User: The target is Activator of Hsp90 ATPase homologue 1/2-like C-terminal domain-containing protein.

Target sequence: MHVLDRIERKVLLNASRKKVWEALTDAEQFGSWFGIALKGKTFVAGQTLEAPITYPGYEHVIWKAKIERILPQTLFSFWWHPFAVEKGVDYDQETPTLVEFTIEDRAPGILLRVVESGFDAVPQARRQKAFKMNSRGWDEQMGNIETYLNQARQA

Starting binder: MNELELVVKVILAMSDEEFDEFERGYDEILKANGVDPDKSGLGPFLVARFAKQIPALKKYLERLLAER

Backbone model:
Amino acid sequence: MHVLDRIERKVLLNASRKKVWEALTDAEQFGSWFGIALKGKTFVAGQTLEAPITYPGYEHVIWKAKIERILPQTLFSFWWHPFAVEKGVDYDQETPTLVEFTIEDRAPGILLRVVESGFDAVPQARRQKAFKMNSRGWDEQMGNIETYLNQARQA
Amino acid sequence: MNELELVVKVILAMSDEEFDEFERGYDEILKANGVDPDKSGLGPFLVARFAKQIPALKKYLERLLAER
Repeated sequence: MHVLDRIERKVLLNASRKKVWEALTDAEQFGSWFGIALKGKTFVAGQTLEAPITYPGYEHVIWKAKIERILPQTLFSFWWHPFAVEKGVDYDQETPTLVEFTIEDRAPGILLRVVESGFDAVPQARRQKAFKMNSRGWDEQMGNIETYLNQARQA
Repeated sequence: MNELELVVKVILAMSDEEFDEFERGYDEILKANGVDPDKSGLGPFLVARFAKQIPALKKYLERLLAER
């Protein structure tokens, strides 16, 4: 039995540590693979950032995150609300979950790990759905950053 | 109702048991339409994109909403 409190995913990336770090922490790059309109934005620890998603026709859905830590080439983290997609709902009343990206050298490349934790504090009525939706969402996003970095390397 | 609103309303209305069944039905519809569910997400935006592309999925979601 694994706890429903956290999701963990890993992907081995064929890119330098610096390029992986930039894909995570340069806001425009992060938005390119994550699907958020972050051009012209900068991640600043302690500050909240909002931007629309880039799914065509659904730009009214807003990614909102409070940046927690930016430890160069080591750890990038932010607080958000999982599955926070219902129009007219103010999710700020809920306890957020923490998303943490870490990178480490793992020959022949860079191992990226994402952990989202704190699902036990998500209201019970939506906790399982939020966990399952975000679990499958992180599977997709690990593929998206891999594709992004592979395309950037070939360009 | 756009596909994202449909997806969100359906998922929010489900019990945990209904969501487990939805997950299985979703994966079966993806397989039947040439999409590998193991390489696909269940994030609402992706489900909405598939519902726009795959009429059977949109009909499935509409039926689930109507069954309340």

Model: All structures and binding outcomes here are computed predictions, not laboratory measurements.

User: With the starting binder as the template, what does G41Y do? This loop glycine grazes the target's R136 and E140.

Model: The variant is predicted to bind about as tightly, so the template stays. Y41 rests against target D139 and E140, to no evident benefit.

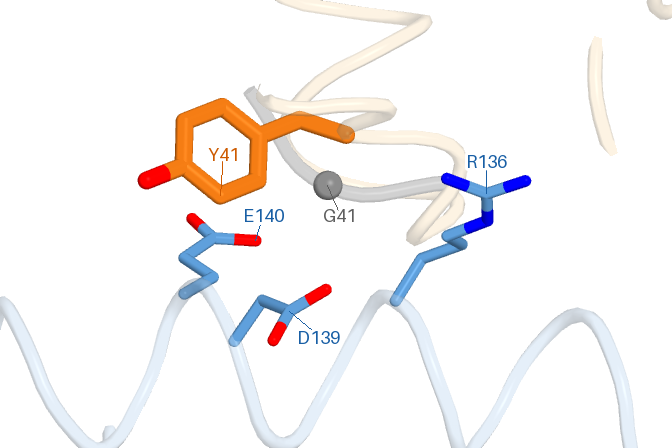
G41Y beside target R136, D139 and E140, with the old side chain gray, the new one orange and target residues blue. These views use one predicted model apiece and draw its polar contacts as dashes; the text follows the consensus of the predictions, so the two can differ.

User: And A48Y in helix 3, where alanine brushes target Y55?

Model: It is predicted to be harmless, but adds nothing and is not kept. Y48 finds no lasting partner. Elsewhere, binder S40 gains a backbone hydrogen bond to target R136 and binder F45 meets target Y58, while binder I11 stops packing against target K129.

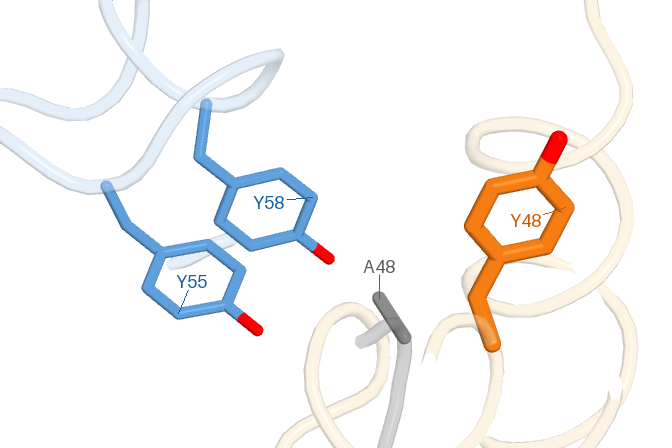
A48Y with target Y55 and Y58.

User: A13 in helix 1 makes glancing contact with target K129. What about A13S?

Model: Predicted binding is essentially unchanged, and the template stands. Serine also just skims K129, so this position probably contributes little.

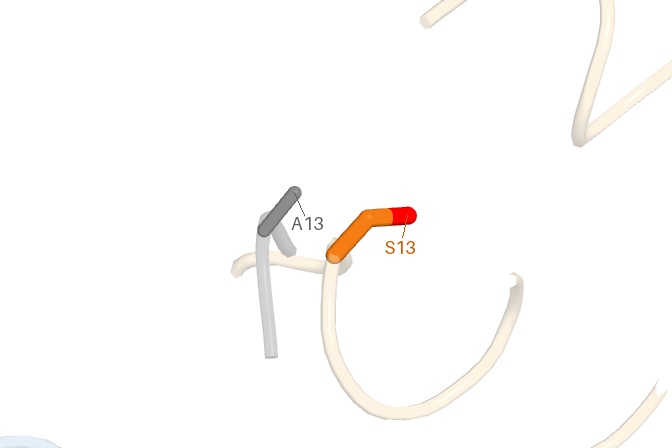
A13S, with no target residue near enough to draw.

User: What about L4Y with S40I? L4 in helix 1 lies against target Y58, and S40 in the loop grazes target R136.

Model: This variant is predicted to bind much more tightly and becomes the template. Y4 contacts both Y58 and V61 on the target. Binder I40 and G41 gain backbone hydrogen bonds to target R136 and E140, respectively, while binder L12 loses its bond to target K129. The larger ring may cover more nonpolar surface, and isoleucine may steady the loop, but neither edit can be credited alone.

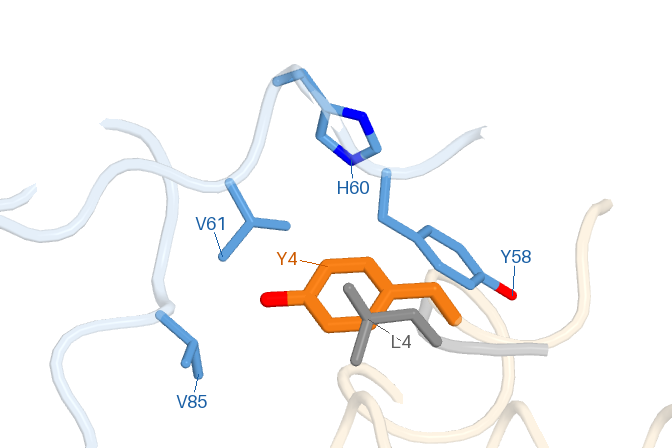
L4Y with target Y58, H60, V61 and V85.

User: R49 in helix 3 leans on target Y55. How does R49K fare?

Model: The edit is predicted to be harmless, with no gain, so arginine stays. K49 only brushes target Y55 and Y58, and binder A48 gains a backbone hydrogen bond to Y58. Another long, positive side chain apparently serves as well.

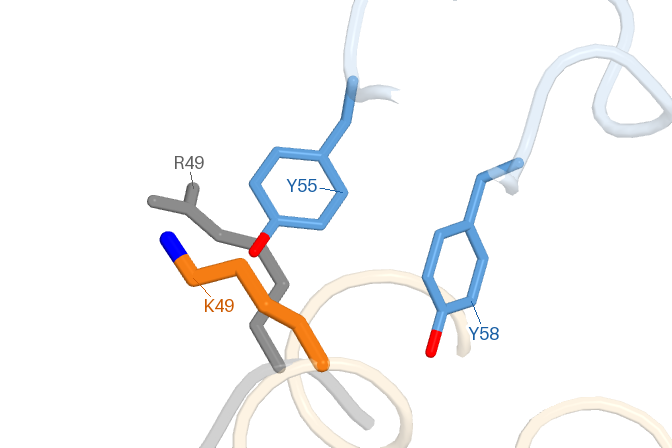
R49K with target Y55 and Y58.

User: E23 in helix 2 forms salt bridges with target K132 and R136. What happens with E23K?

Model: The variant is predicted to bind far more weakly and is dropped. No reliable bound arrangement emerges, but lysine would likely be repelled by the positive residues that glutamate attracts.

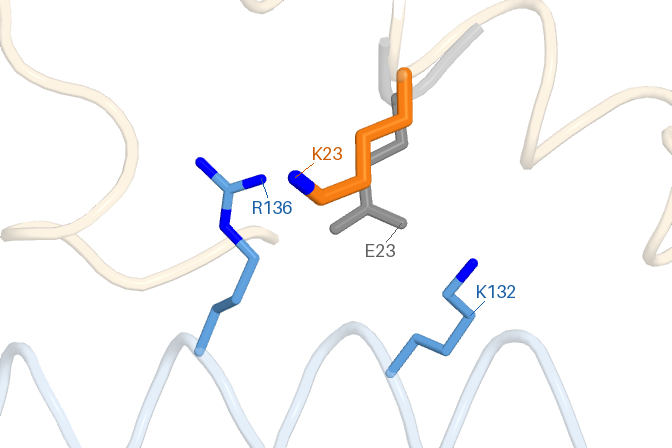
E23K overlaid on the template's pose, with target K132 and R136.

User: And I40V, in the loop whose backbone bonds to target R136?

Model: It is predicted to be very harmful, so isoleucine remains. V40 keeps that hydrogen bond, leaving the loss unexplained by the contacts. The side chain seems to matter here, although valine is just one carbon smaller.

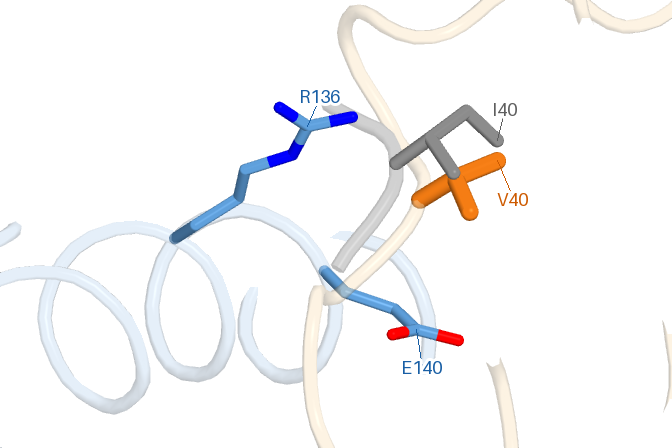
I40V with target R136 and E140.

User: Returning to binder R49 and its contact with target Y55, what does R49T do?

Model: This variant is predicted to bind much more weakly and is set aside. T49 hardly reaches Y55, and binder P44 loses target F83, though binder Y26 settles against target R136. Lysine also loosens the Y55 contact yet is tolerated, so the missing length or charge is a likelier cause.

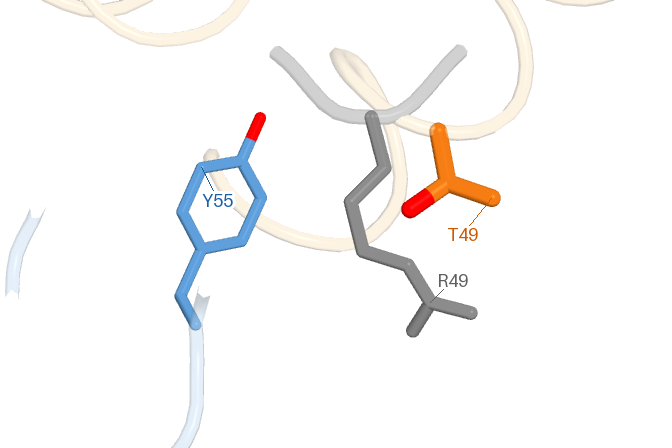
R49T with target Y55.

User: D27 in helix 2 makes a salt bridge to target R136. What about D27E?

Model: Although it preserves the charge, the edit is predicted to be very harmful and is not kept. The binder cannot be placed with confidence. Perhaps the longer side chain puts its carboxylate in the wrong spot for R136.

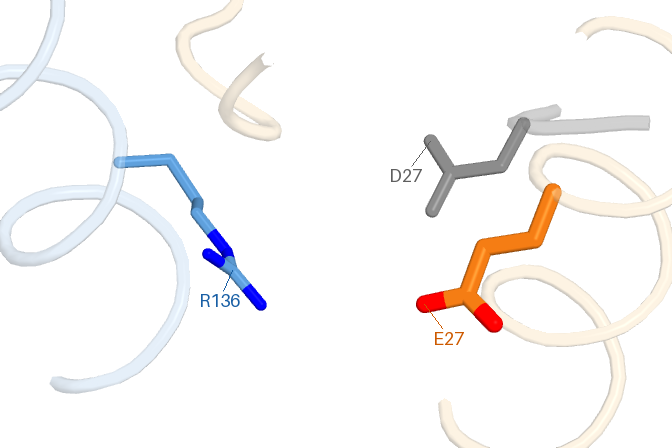
D27E with target R136.

User: How does F19D fare? F19 in helix 2 sits against target K129, K132 and M133.

Model: Far weaker binding is predicted, so F19 stays. The variant's placement is uncertain. A small, charged aspartate probably cannot replace a ring that covers methionine and the nonpolar stems of the lysines.

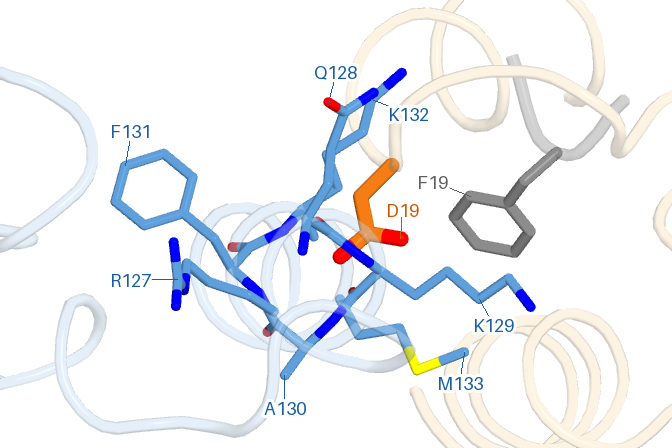
F19D overlaid on the template's pose, with target residues including K129, K132 and M133.

User: And L42K, where the loop leucine rests on target R136?

Model: This edit is predicted to be very harmful and is discarded. There is no dependable model of its contacts, but trading nonpolar packing for a positive charge beside arginine is likely unfavorable.

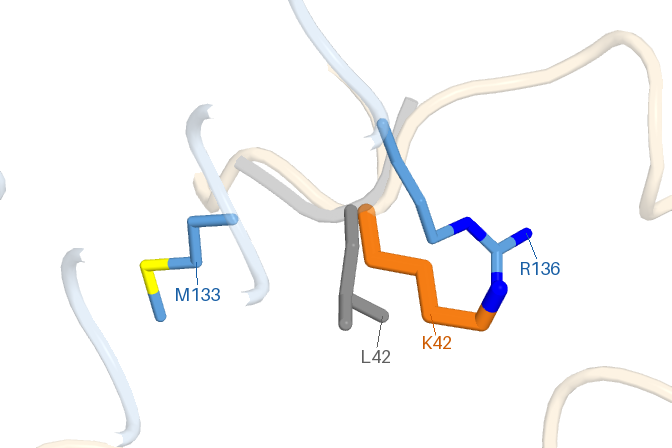
L42K overlaid on the template's pose, with target M133 and R136.

User: D16 in helix 2 contacts target Q128. What does D16N change?

Model: The variant is predicted to bind much more weakly, so the template keeps aspartate. N16 still meets Q128, while binder P44 loses target F83. The local contacts do not explain the drop, though a negative charge may suit this lysine-rich stretch of the target.

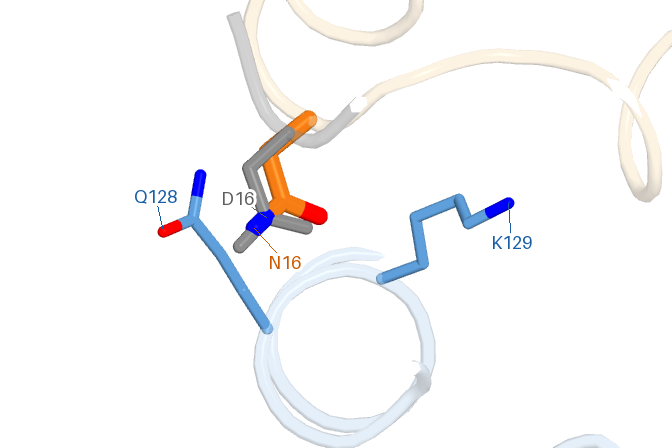
D16N with target Q128 and K129.

User: Y26 in helix 2 only lightly touches target R136. What about Y26D?

Model: It is predicted to be very harmful and is not carried forward. No trustworthy pose emerges. Given how light the original contact is, the ring may mainly support the binder's own fold.

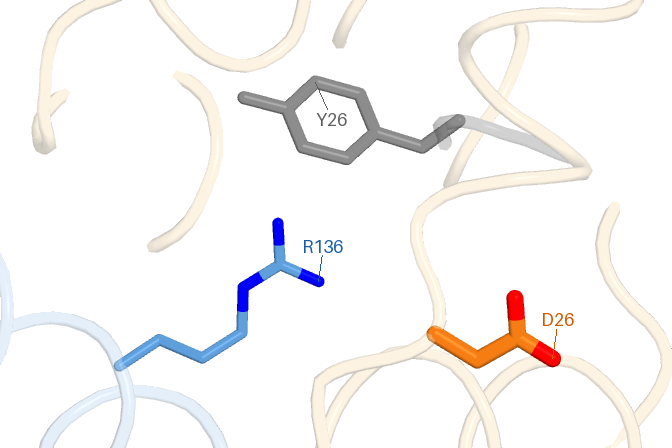
Y26D overlaid on the template's pose, with target R136.

User: What about P37V with L42D? Both loop residues meet target R136, P37 through a backbone hydrogen bond and L42 through packing.

Model: Together they are predicted to weaken binding greatly, leaving the template unchanged. The bound arrangement is unresolved. Losing leucine's nonpolar surface would fit the L42K result too, but removing proline could also reshape the loop, and the effects cannot be separated.

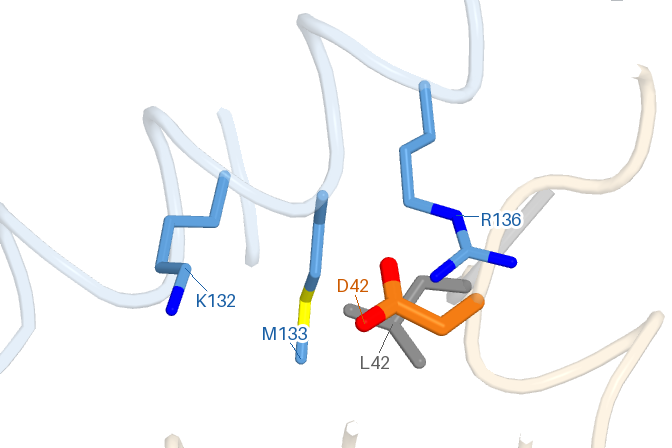
L42D overlaid on the template's pose, with target K132, M133 and R136.

User: L46 in helix 3 skims target E140. How does L46P fare?

Model: The variant is predicted to bind more tightly and becomes the template. P46 still only skims E140, but binder R49 now forms a salt bridge with that residue. Proline is often tolerated in a helix's first turn, and here it may favor a useful helix position.

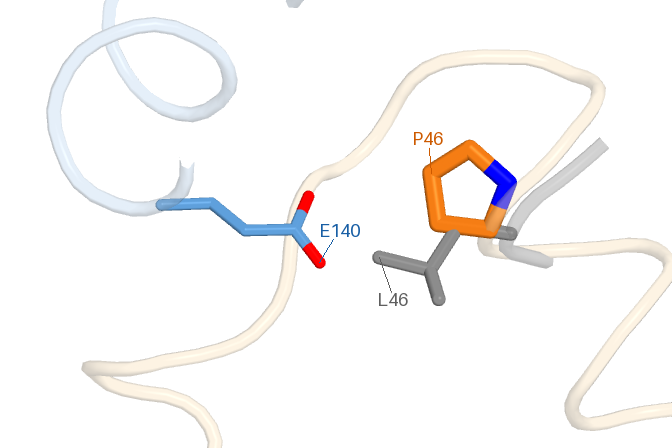
L46P with target E140.

User: And I11F? I11 in helix 1 nestles against target F83 and M133, with a backbone hydrogen bond to target K129.

Model: The edit is predicted to be helpful and joins the template. F11 keeps the same partners, while binder Y26 gains packing against target R136 and binder P44 loses target M133. The larger ring probably fills the nonpolar patch more fully.

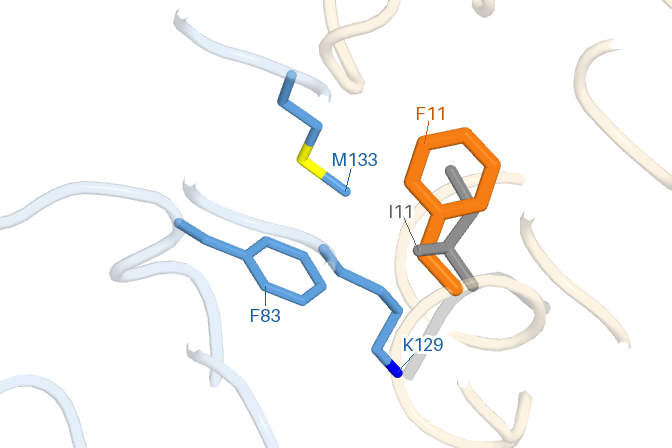
I11F with target F83, K129 and M133.

User: Which design ranks highest overall?

Model: The one carrying L4Y, I11F, S40I and L46P, which is predicted to bind much more tightly than the start, with a confidently modelled interface.

Its sequence is: MNEYELVVKVFLAMSDEEFDEFERGYDEILKANGVDPDKIGLGPFPVARFAKQIPALKKYLERLLAER

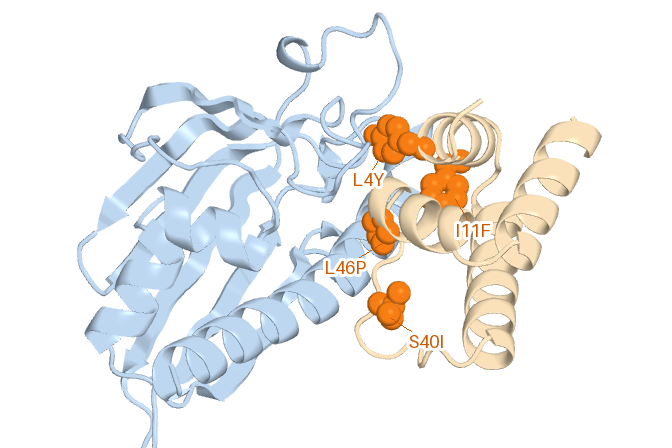
The final complex, with the target pale blue, the binder pale orange and side chains that differ from the start as orange spheres.

User: What does this target want from a binder?

Model: The predictions favor nonpolar packing bordered by acidic residues. Aromatic F11 and F19 on the binder cover the target's F83 and M133 patch, with binder V8 and L12 against target V85. Binder Y4 ends up on target H60 and V61, and binder F45 on target I53, Y55 and Y58. The target's K132 and R136 pair with the binder's acidic row of D20, E23 and D27. Of these binder positions, 8, 12, 20 and 45 are supported by modelled contacts alone.

Elsewhere in the binder, the predictions favor aspartate at 16, tyrosine at 26, isoleucine at 40, leucine at 42, proline at 46 and a long, positive side chain at 49. They argue against reversing the charge at 23 or introducing charge at 19, 26 or 42. Even conservative edits need caution, since D16N, D27E and I40V are each predicted to weaken binding greatly.